# Minibinder design against Echinimonadaceae YceD

The target is the large ribosomal RNA subunit accumulation protein YceD from Echinimonadaceae, or possibly one domain of it.

Target sequence: MSLDPVRSAQKQQSFDGVIPHSALSRLAEMALPEGRVEVTLACDRDEQNLAVLRAQIRTQLQLECQRCNHPFIEDIELDVTFSPVRDDEAAEQLPAGYEPVMLSDADDVNIHQLIEDEVLLAVPFAPMHDEASCEQSSHMSWGEIDEAAEEKPNPFAVLSKLKNSEE

The site combines a hydrophobic patch (Met30 and Leu120 to Phe125) with an acid-rich region (Asp88 to Pro100, plus Asp117 and Glu118). The binder has 72 residues and three helices.

Starting binder: MNVVQRLKRQRREALRRVRRISRFTLSVVEILFRKLKRYRNDPERFRHSRRFQQLIAKAREALRHVEFLAAQ

Modelled complex:
Amino acid sequence: MSLDPVRSAQKQQSFDGVIPHSALSRLAEMALPEGRVEVTLACDRDEQNLAVLRAQIRTQLQLECQRCNHPFIEDIELDVTFSPVRDDEAAEQLPAGYEPVMLSDADDVNIHQLIEDEVLLAVPFAPMHDEASCEQSSHMSWGEIDEAAEEKPNPFAVLSKLKNSEE
Amino acid sequence: MNVVQRLKRQRREALRRVRRISRFTLSVVEILFRKLKRYRNDPERFRHSRRFQQLIAKAREALRHVEFLAAQ
């Protein structure tokens, strides 16, 4: 899926799309059977007449908890503002909140690669789900019998889930 | 399956996991360095960029995981 971002920004076009996980090869090990990435892409020109692509990206990935080695579902939600550039000098001149995207010789941008990059960056290196889920599965320190220390619901588990979805 | 065969299977599974994590890490590092290239001539913007902060946050995640494993 390719688009001409400069033309789309001039026309103020907006796109809603769904990319199946199967189309994103670098996400293969985190893919869900019918998983998909939902993308909203609003193309516009900003107050300085720069072409911008405002992307909203949502997906769910299957990750492996590094505490207990069981799979869990991580929600990914991102907002990124891209701006097309032709060379490294233009990329250096973009304002700090704008992510440069290199235009091809045909003035196109590969949307699948762009979205895949951002999703990969959002994945934690050491993913862990909440401790209550881990404690019922497998324990790395089973040298002690801890059957009487049943853990109550952890009020901070909700905060752990919010940490990875700053909007 | 006897004890030796079970341990060999567990070792192979651990090696596959390590290889998977390594490929993922290299992909992320490659993306981040490509995005940081725009700051190559401005060390101050580099150190304060969102992408460098993202790289540092990922390194901290990895260190917390190592500390967790060492406490087992």
């Amino acid at each position: 899926m390719s688009l001409d971002p400069v033309r789309s920004a001039q026309k103020q076009q907006s796109f809603d799309g769904v990319i199946p996980h199967s189309a994103l090869s670098r996400l293969a090990e985190m893919a869900l059977p019918e998983g998909r990435v939902e993308v909203t892409l609003a193309c516009d020109r900003d107050e300085q007449n720069l072409a911008v692509l405002r992307a909203q990206i949502r997906t769910q990935l299957q990750l492996e908890c590094q505490r207990c080695n069981h799979p869990f579902i991580e929600d990914i939600e991102l907002d990124v503002t891209f701006s097309p550039v032709r060379d490294d000098e233009a990329a250096e001149q973009l304002p700090a909140g704008y992510e440069p995207v290199m235009l091809s010789d045909a003035d196109d941008v590969n949307i699948h690669q762009l979205i895949e990059d951002e999703v990969l960056l959002a994945v934690p290196f050491a993913p862990m789900h909440d401790e209550a889920s881990c404690e019922q599965s497998s324990h790395m320190s089973w040298g002690e019998i801890d059957e009487a220390a049943e853990e109550k619901p952890n009020p901070f588990a909700v905060l752990s889930k919010l940490k990875n979805s700053e909007e | 399956m006897n004890v030796v065969q079970r341990l060999k299977r567990q070792r192979r599974e651990a090696l596959r996991r390590v290889r998977r994590i390594s490929r993922f890490t290299l992909s992320v590092v490659e993306i981040l360095f490509r995005k940081l290239k725009r700051y190559r001539n401005d060390p101050e913007r580099f150190r304060h960029s969102r992408r460098f902060q993202q790289l540092i946050a990922k390194a901290r995640e990895a260190l917390r995981h190592v500390e967790f494993l060492a406490a087992q």

All structures and outcomes here are predictions from computer models, with no experimental test behind them. Each mutant is made from the baseline, the best design up to that point, and compared with it.

## Helix 2 and the acidic side chains around the site

The predicted affinity conferred by S27D and K37R together exceeds that of the starting design. Both positions lie in binder helix 2. Ser27 only grazes target Arg26, whereas Asp27 rests against it, and Arg37 keeps the salt bridge that Lys37 makes with target Asp88. Binder Arg23 loses its bridge to target Glu29. An acid beside Arg26 is chemically sensible, but neither change can be credited separately. Both enter the baseline.

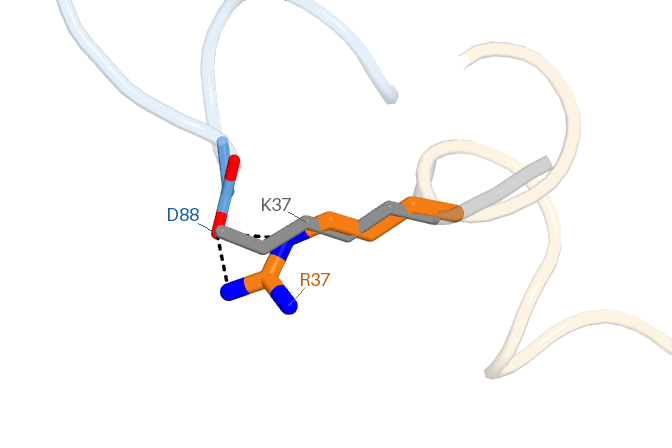
K37R beside target Asp88, with the old side chain in gray, the new one in orange and the target in blue. Each close-up shows one of several predicted models, with close polar atoms joined by dashes; the text counts only contacts that most of the models share.

For the binder carrying R17K, in helix 1, modelled association is on par with the baseline. Lysine retains the salt bridge to target Glu64 but gives up arginine's hydrogen bond to Gln66, and the binder moves on the target. That hydrogen bond seems to add little, and Arg17 stays.

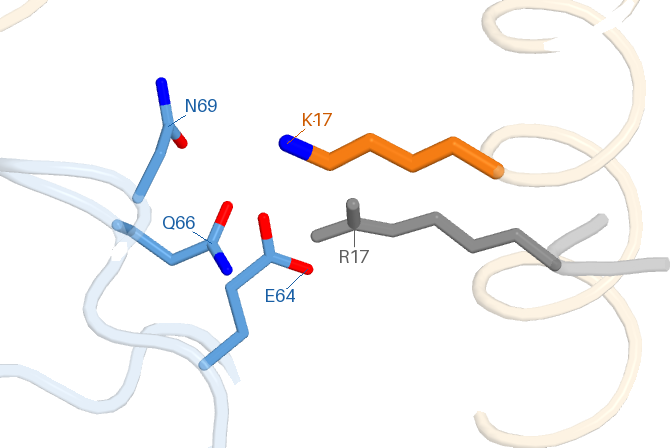
R17K with target Glu64, Gln66 and Asn69.

The R34S mutant's predicted affinity stays about level with the baseline. In helix 2, Arg34 pairs with target Asp117 but also lies near the positive Arg26. Serine has neither interaction, so a lost attraction may be offset by a relieved repulsion. Binder Arg20 also loses its bridge to target Glu64. Arg34 is kept.

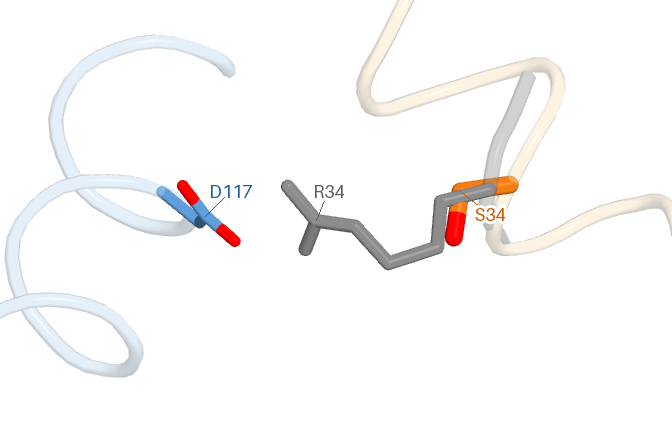
R34S with target Asp117.

With R37H, the binder is expected to hold the target about as firmly. A hydrogen bond replaces the salt bridge to target Asp88, and the binder settles differently. A full positive charge appears unnecessary here, though the baseline retains arginine.

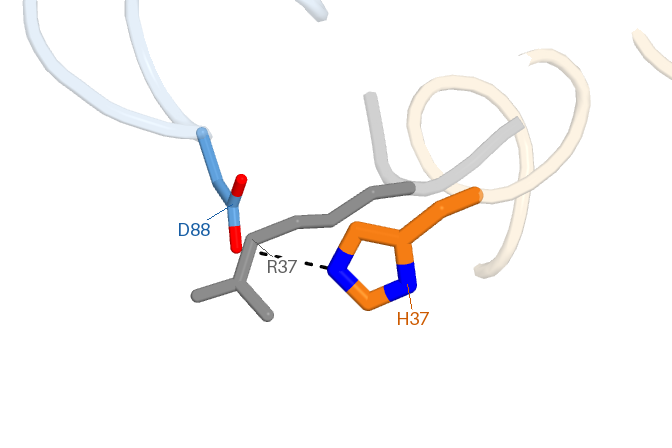
R37H with target Asp88.

When K35E is introduced into helix 2, predicted binding is weakened. Lys35 bridges target Glu99 and Glu118 while lying against Leu121. Glutamate loses all of this and puts a negative charge near Glu99. The binder repositions, and its Arg50 picks up Glu118, but this apparently cannot replace a cation at position 35. The change is dropped.

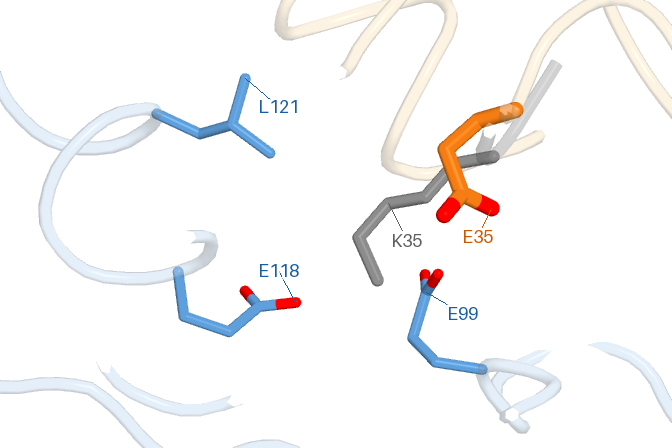
K35E with target Glu99, Glu118 and Leu121.

## Helices 1 and 3

The binder bearing R60E, in helix 3, is predicted to stick to the target far better than the baseline. Neither side chain makes lasting contact with the target, but the binder sits differently. Its Phe46, Arg51 and His65 gain contact with target Ala96, Glu99 and Phe125, respectively, while other interactions disappear, including the hydrogen bond from binder Gln54 to the backbone of target Leu121. An acid might ease repulsion within this arginine-rich binder, though the contacts do not establish a cause. Glu60 joins the baseline.

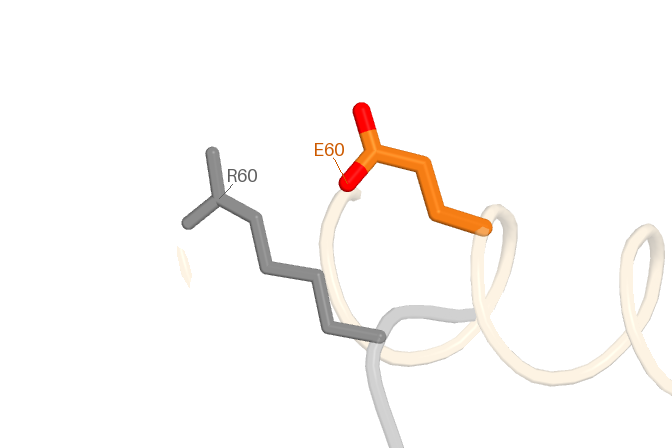
R60E, with the old binder overlaid on the new pose and no target residue near enough to draw.

The computed affinity conferred by R17Y roughly equals that of the baseline. Tyrosine gives up both the packing and the salt bridge with target Glu64 and finds no stable partner. As lysine is also tolerated, position 17 seems to contribute little. Arginine remains.

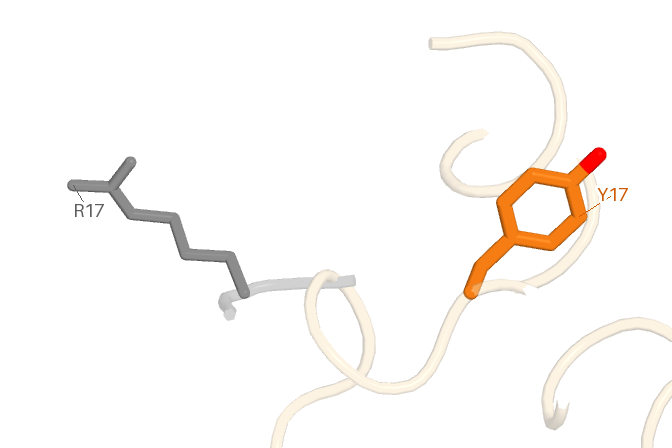
R17Y, with the old binder superimposed on the new pose and no target residue in drawing range.

For the binder carrying H65R, in helix 3, predicted association matches the baseline. The histidine ring lies against target Phe125, which arginine only brushes. The binder shifts, and its Glu61 loses a hydrogen bond to the Phe125 backbone. These contacts appear dispensable, but His65 is retained.

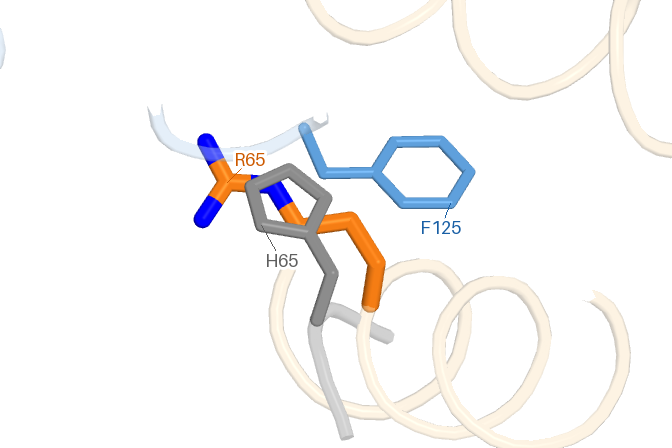
H65R with target Phe125.

## Around Asp117 and the Ala91 to Pro100 segment

The affinity of the R34I and N41D double mutant is computed to stay near the baseline. Ile34, like serine earlier, engages neither target Asp117 nor Arg26. In the loop after helix 2, Asp41 trades asparagine's hydrogen bond to target Glu92 for an unfavorable pairing of negative charges. Binder Arg20 also lets go of target Glu29 and Glu64. The pair is tolerated despite these losses, but is not adopted.

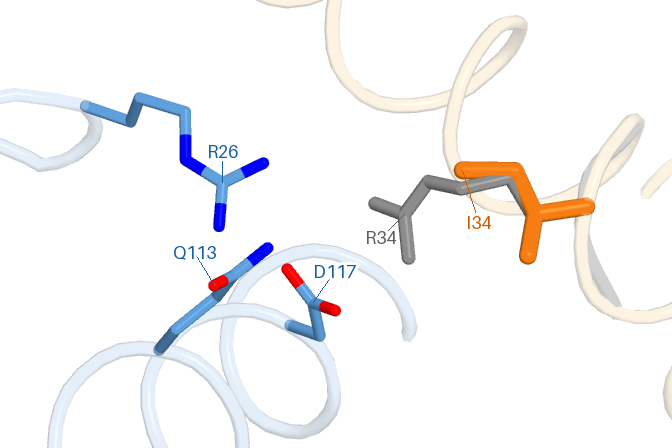
R34I with target Arg26, Gln113 and Asp117.

With R38I, in helix 2, the modelled binder holds the target less firmly. Arg38 hydrogen-bonds to the backbone of target Ala91, Leu94, Pro95 and Tyr98. Isoleucine preserves the packing against Ala91 and Pro100 but has no side-chain donors. The binder moves, and its Phe46 leaves target Ala96. Arginine's long reach and ability to serve several backbone carbonyls probably matter here, and it stays.

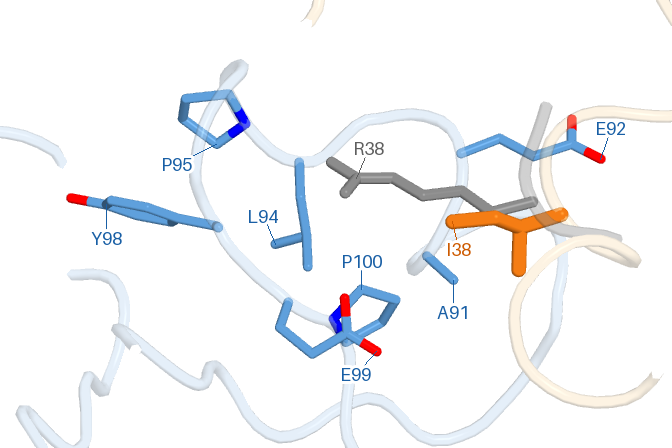
R38I with the target segment from Ala91 to Pro100, including Leu94, Pro95 and Tyr98.

## The periphery of the binder

When R6M is introduced into helix 1, predicted binding is left essentially unchanged. Neither residue engages the target consistently. The bridge from binder Arg20 to target Glu64 disappears again, at no evident cost. Arg6 is kept.

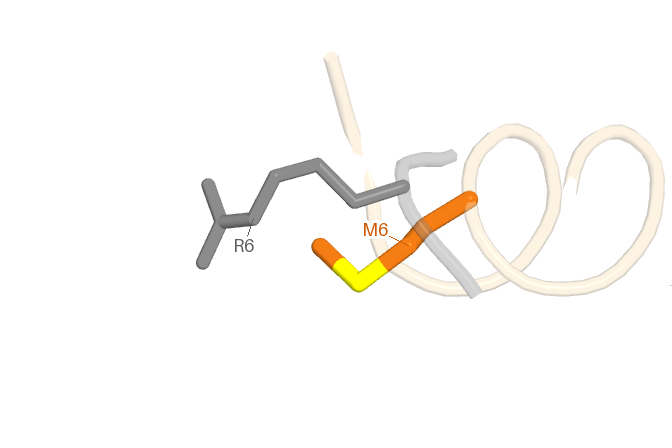
R6M, with the old binder laid over the new pose and no target residue close enough to show.

The binder bearing Q72R, at the C-terminus, is expected to stick about as well as the baseline. The added charge finds no lasting partner, just as glutamine has none, and binder Arg20 loses target Glu29 and Glu64. The change is not taken up.

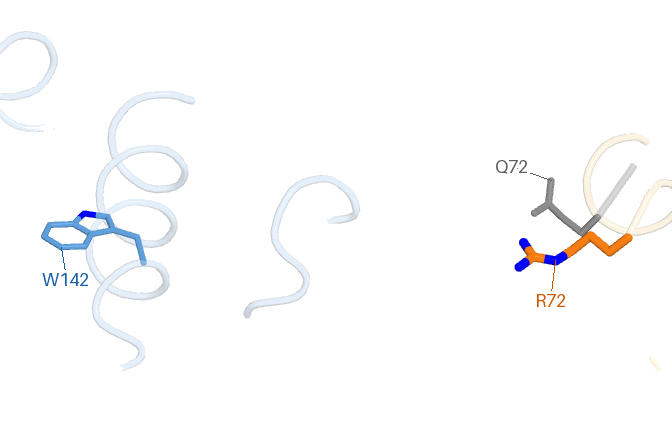
Q72R with target Trp142.

The predicted affinity conferred by K8M, in helix 1, exceeds that of the baseline. Neither lysine nor methionine has a stable target contact. Binder Arg34 is no longer close to target Arg26, and binder Arg20 releases target Glu29 and Glu64, as it also does in neutral mutants. The contacts give no clear explanation, although methionine might stabilize the binder's own fold. Met8 is carried forward.

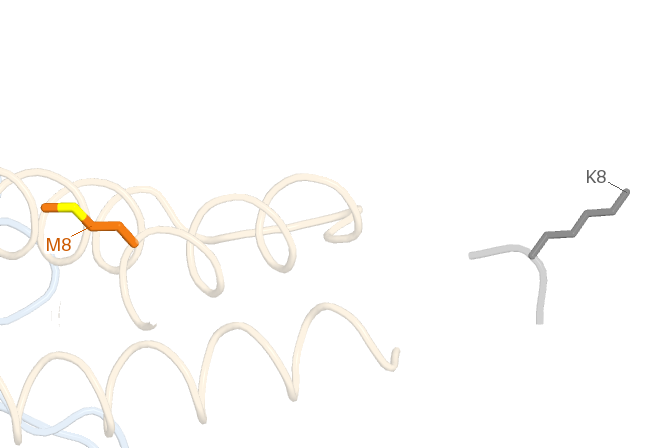
K8M, with the old binder aligned to the new pose and no target residue near enough to appear.

## Glu99, Glu92 and the hydrophobic patch

For the binder carrying K35F, modelled association is strongly disfavored relative to the baseline. Phenylalanine merely skims target Glu99, losing the salt bridges to Glu99 and Glu118 and the packing against Leu121. Binder Arg38 also loses its hydrogen bonds to the backbone of target Ala91, Leu94 and Pro95. New contacts from binder Arg45 and Phe46 to target Glu92 do not compensate. Together with K35E, this suggests that the position needs a positive charge, with the bulky ring perhaps also disturbing Arg38. Lys35 stays.

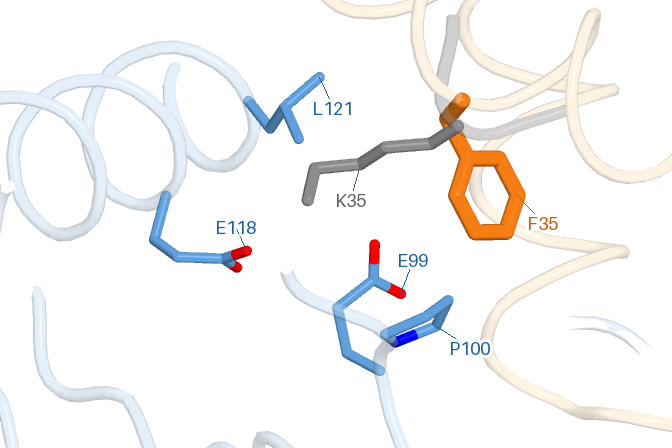
K35F with target Glu99, Pro100, Glu118 and Leu121.

The R45F mutant's predicted affinity remains close to the baseline. From the loop between helices 2 and 3, Arg45 hydrogen-bonds to the backbone of target Glu92 and Leu94. Phenylalanine cannot do so and forms no persistent contact. These bonds seem to matter much less than those of Arg38. The baseline is unchanged.

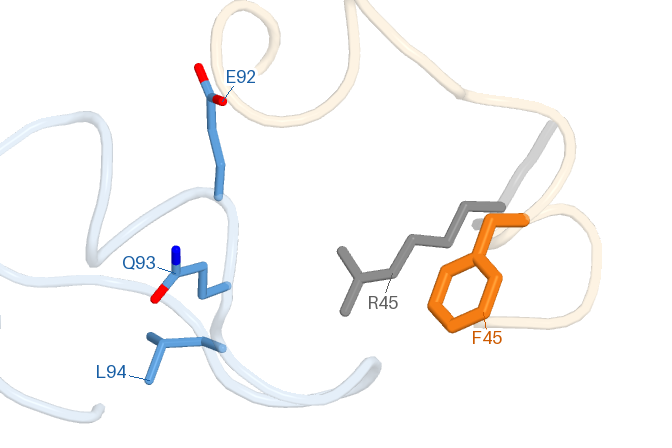
R45F with target Glu92, Gln93 and Leu94.

With R45Y, the binder is computed to hold the target about as firmly. Tyrosine's hydroxyl does not recover arginine's backbone hydrogen bonds, and its ring finds no resting place on the target. This supports a permissive position 45, where arginine is retained.

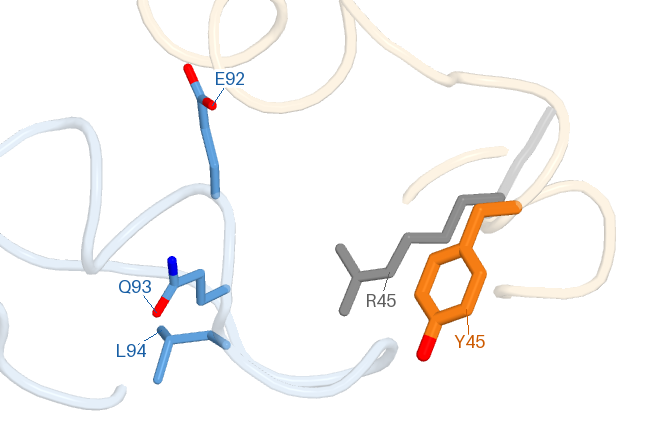
R45Y with target Glu92, Gln93 and Leu94.

When F24Y is introduced into helix 2, predicted binding is much the same. Phe24 nestles among target Met30, Leu120, Val123 and Phe125, while tyrosine keeps only Met30 and Leu120. Binder Thr25 and Ile31 lose contact with target Phe125 and Leu120, respectively, and binder Lys58 gains contact with target Leu121. The patch seems able to accommodate a hydroxyl by rearranging, without benefit. Phe24 stays.

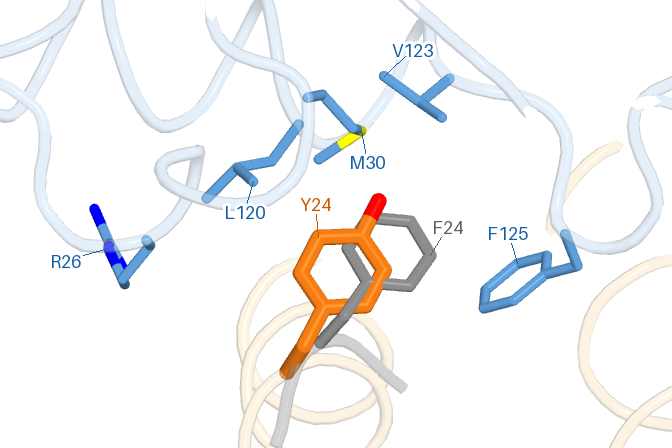
F24Y with target Arg26, Met30, Leu120, Val123 and Phe125.

The binder bearing N41K is predicted to stick about as well as the baseline. Lysine replaces the hydrogen bond to target Glu92 with a salt bridge and packing. The charges match, but a flexible pair may gain little over contact with water. Since aspartate is also tolerated alongside R34I, charge here seems unimportant. Asn41 is kept.

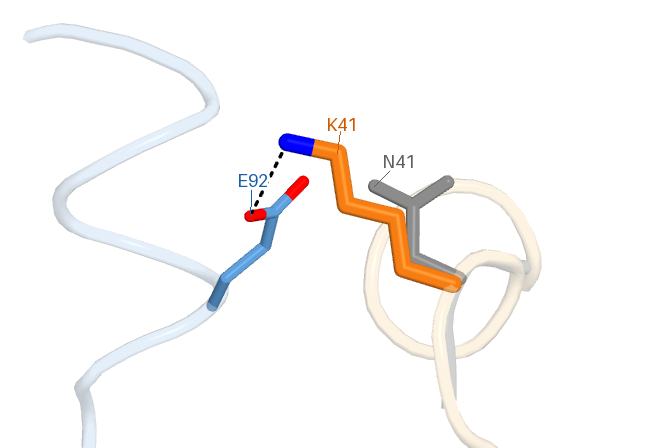
N41K with target Glu92.

## What YceD wants from a binder

The best design carries K8M, S27D, K37R and R60E. Its predicted binding is far better than that of the starting design, and its interface is modelled with confidence.

Final binder: MNVVQRLMRQRREALRRVRRISRFTLDVVEILFRKLRRYRNDPERFRHSRRFQQLIAKAEEALRHVEFLAAQ

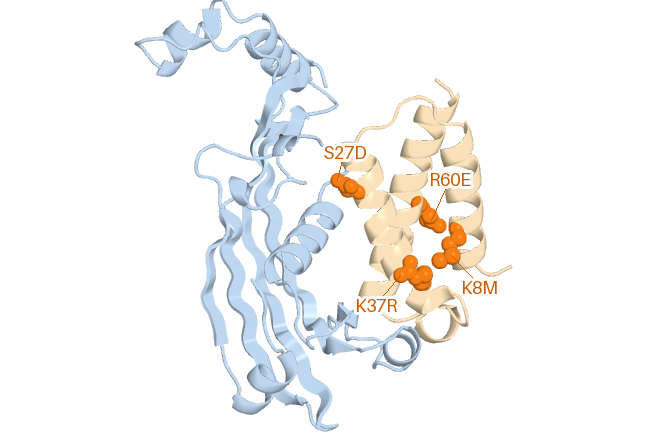
The final complex, with the target in pale blue, the binder in pale orange and the changed side chains as orange spheres.

The predictions most clearly favor two long, positive side chains in binder helix 2: Lys35 between target Glu99 and Glu118, and Arg38 against the backbone from target Ala91 to Tyr98. They disfavor an acid or an aromatic ring at position 35, and a branched hydrophobe at position 38.

Binder Phe24, Thr25, Val28, Ile31 and Leu32 cover the hydrophobic patch. From helix 3, Lys58 and Glu61 hydrogen-bond to that patch's backbone, and Arg51 shares target Glu99 and Glu118 with Lys35. Of these positions only 24 is varied, and it accepts either phenylalanine or tyrosine, so the case for the rest comes from the modelled structure alone.

Binder positions 17, 34, 37, 41, 45 and 65 tolerate the replacements tried, so a visible salt bridge or hydrogen bond need not add predicted affinity. Beyond the main anchors, the predictions favor Asp27 with Arg37 as a pair, and Glu60 and Met8 in place of basic residues that lie off the interface. Removing such a charge is not a general recipe, since R6M makes no appreciable difference.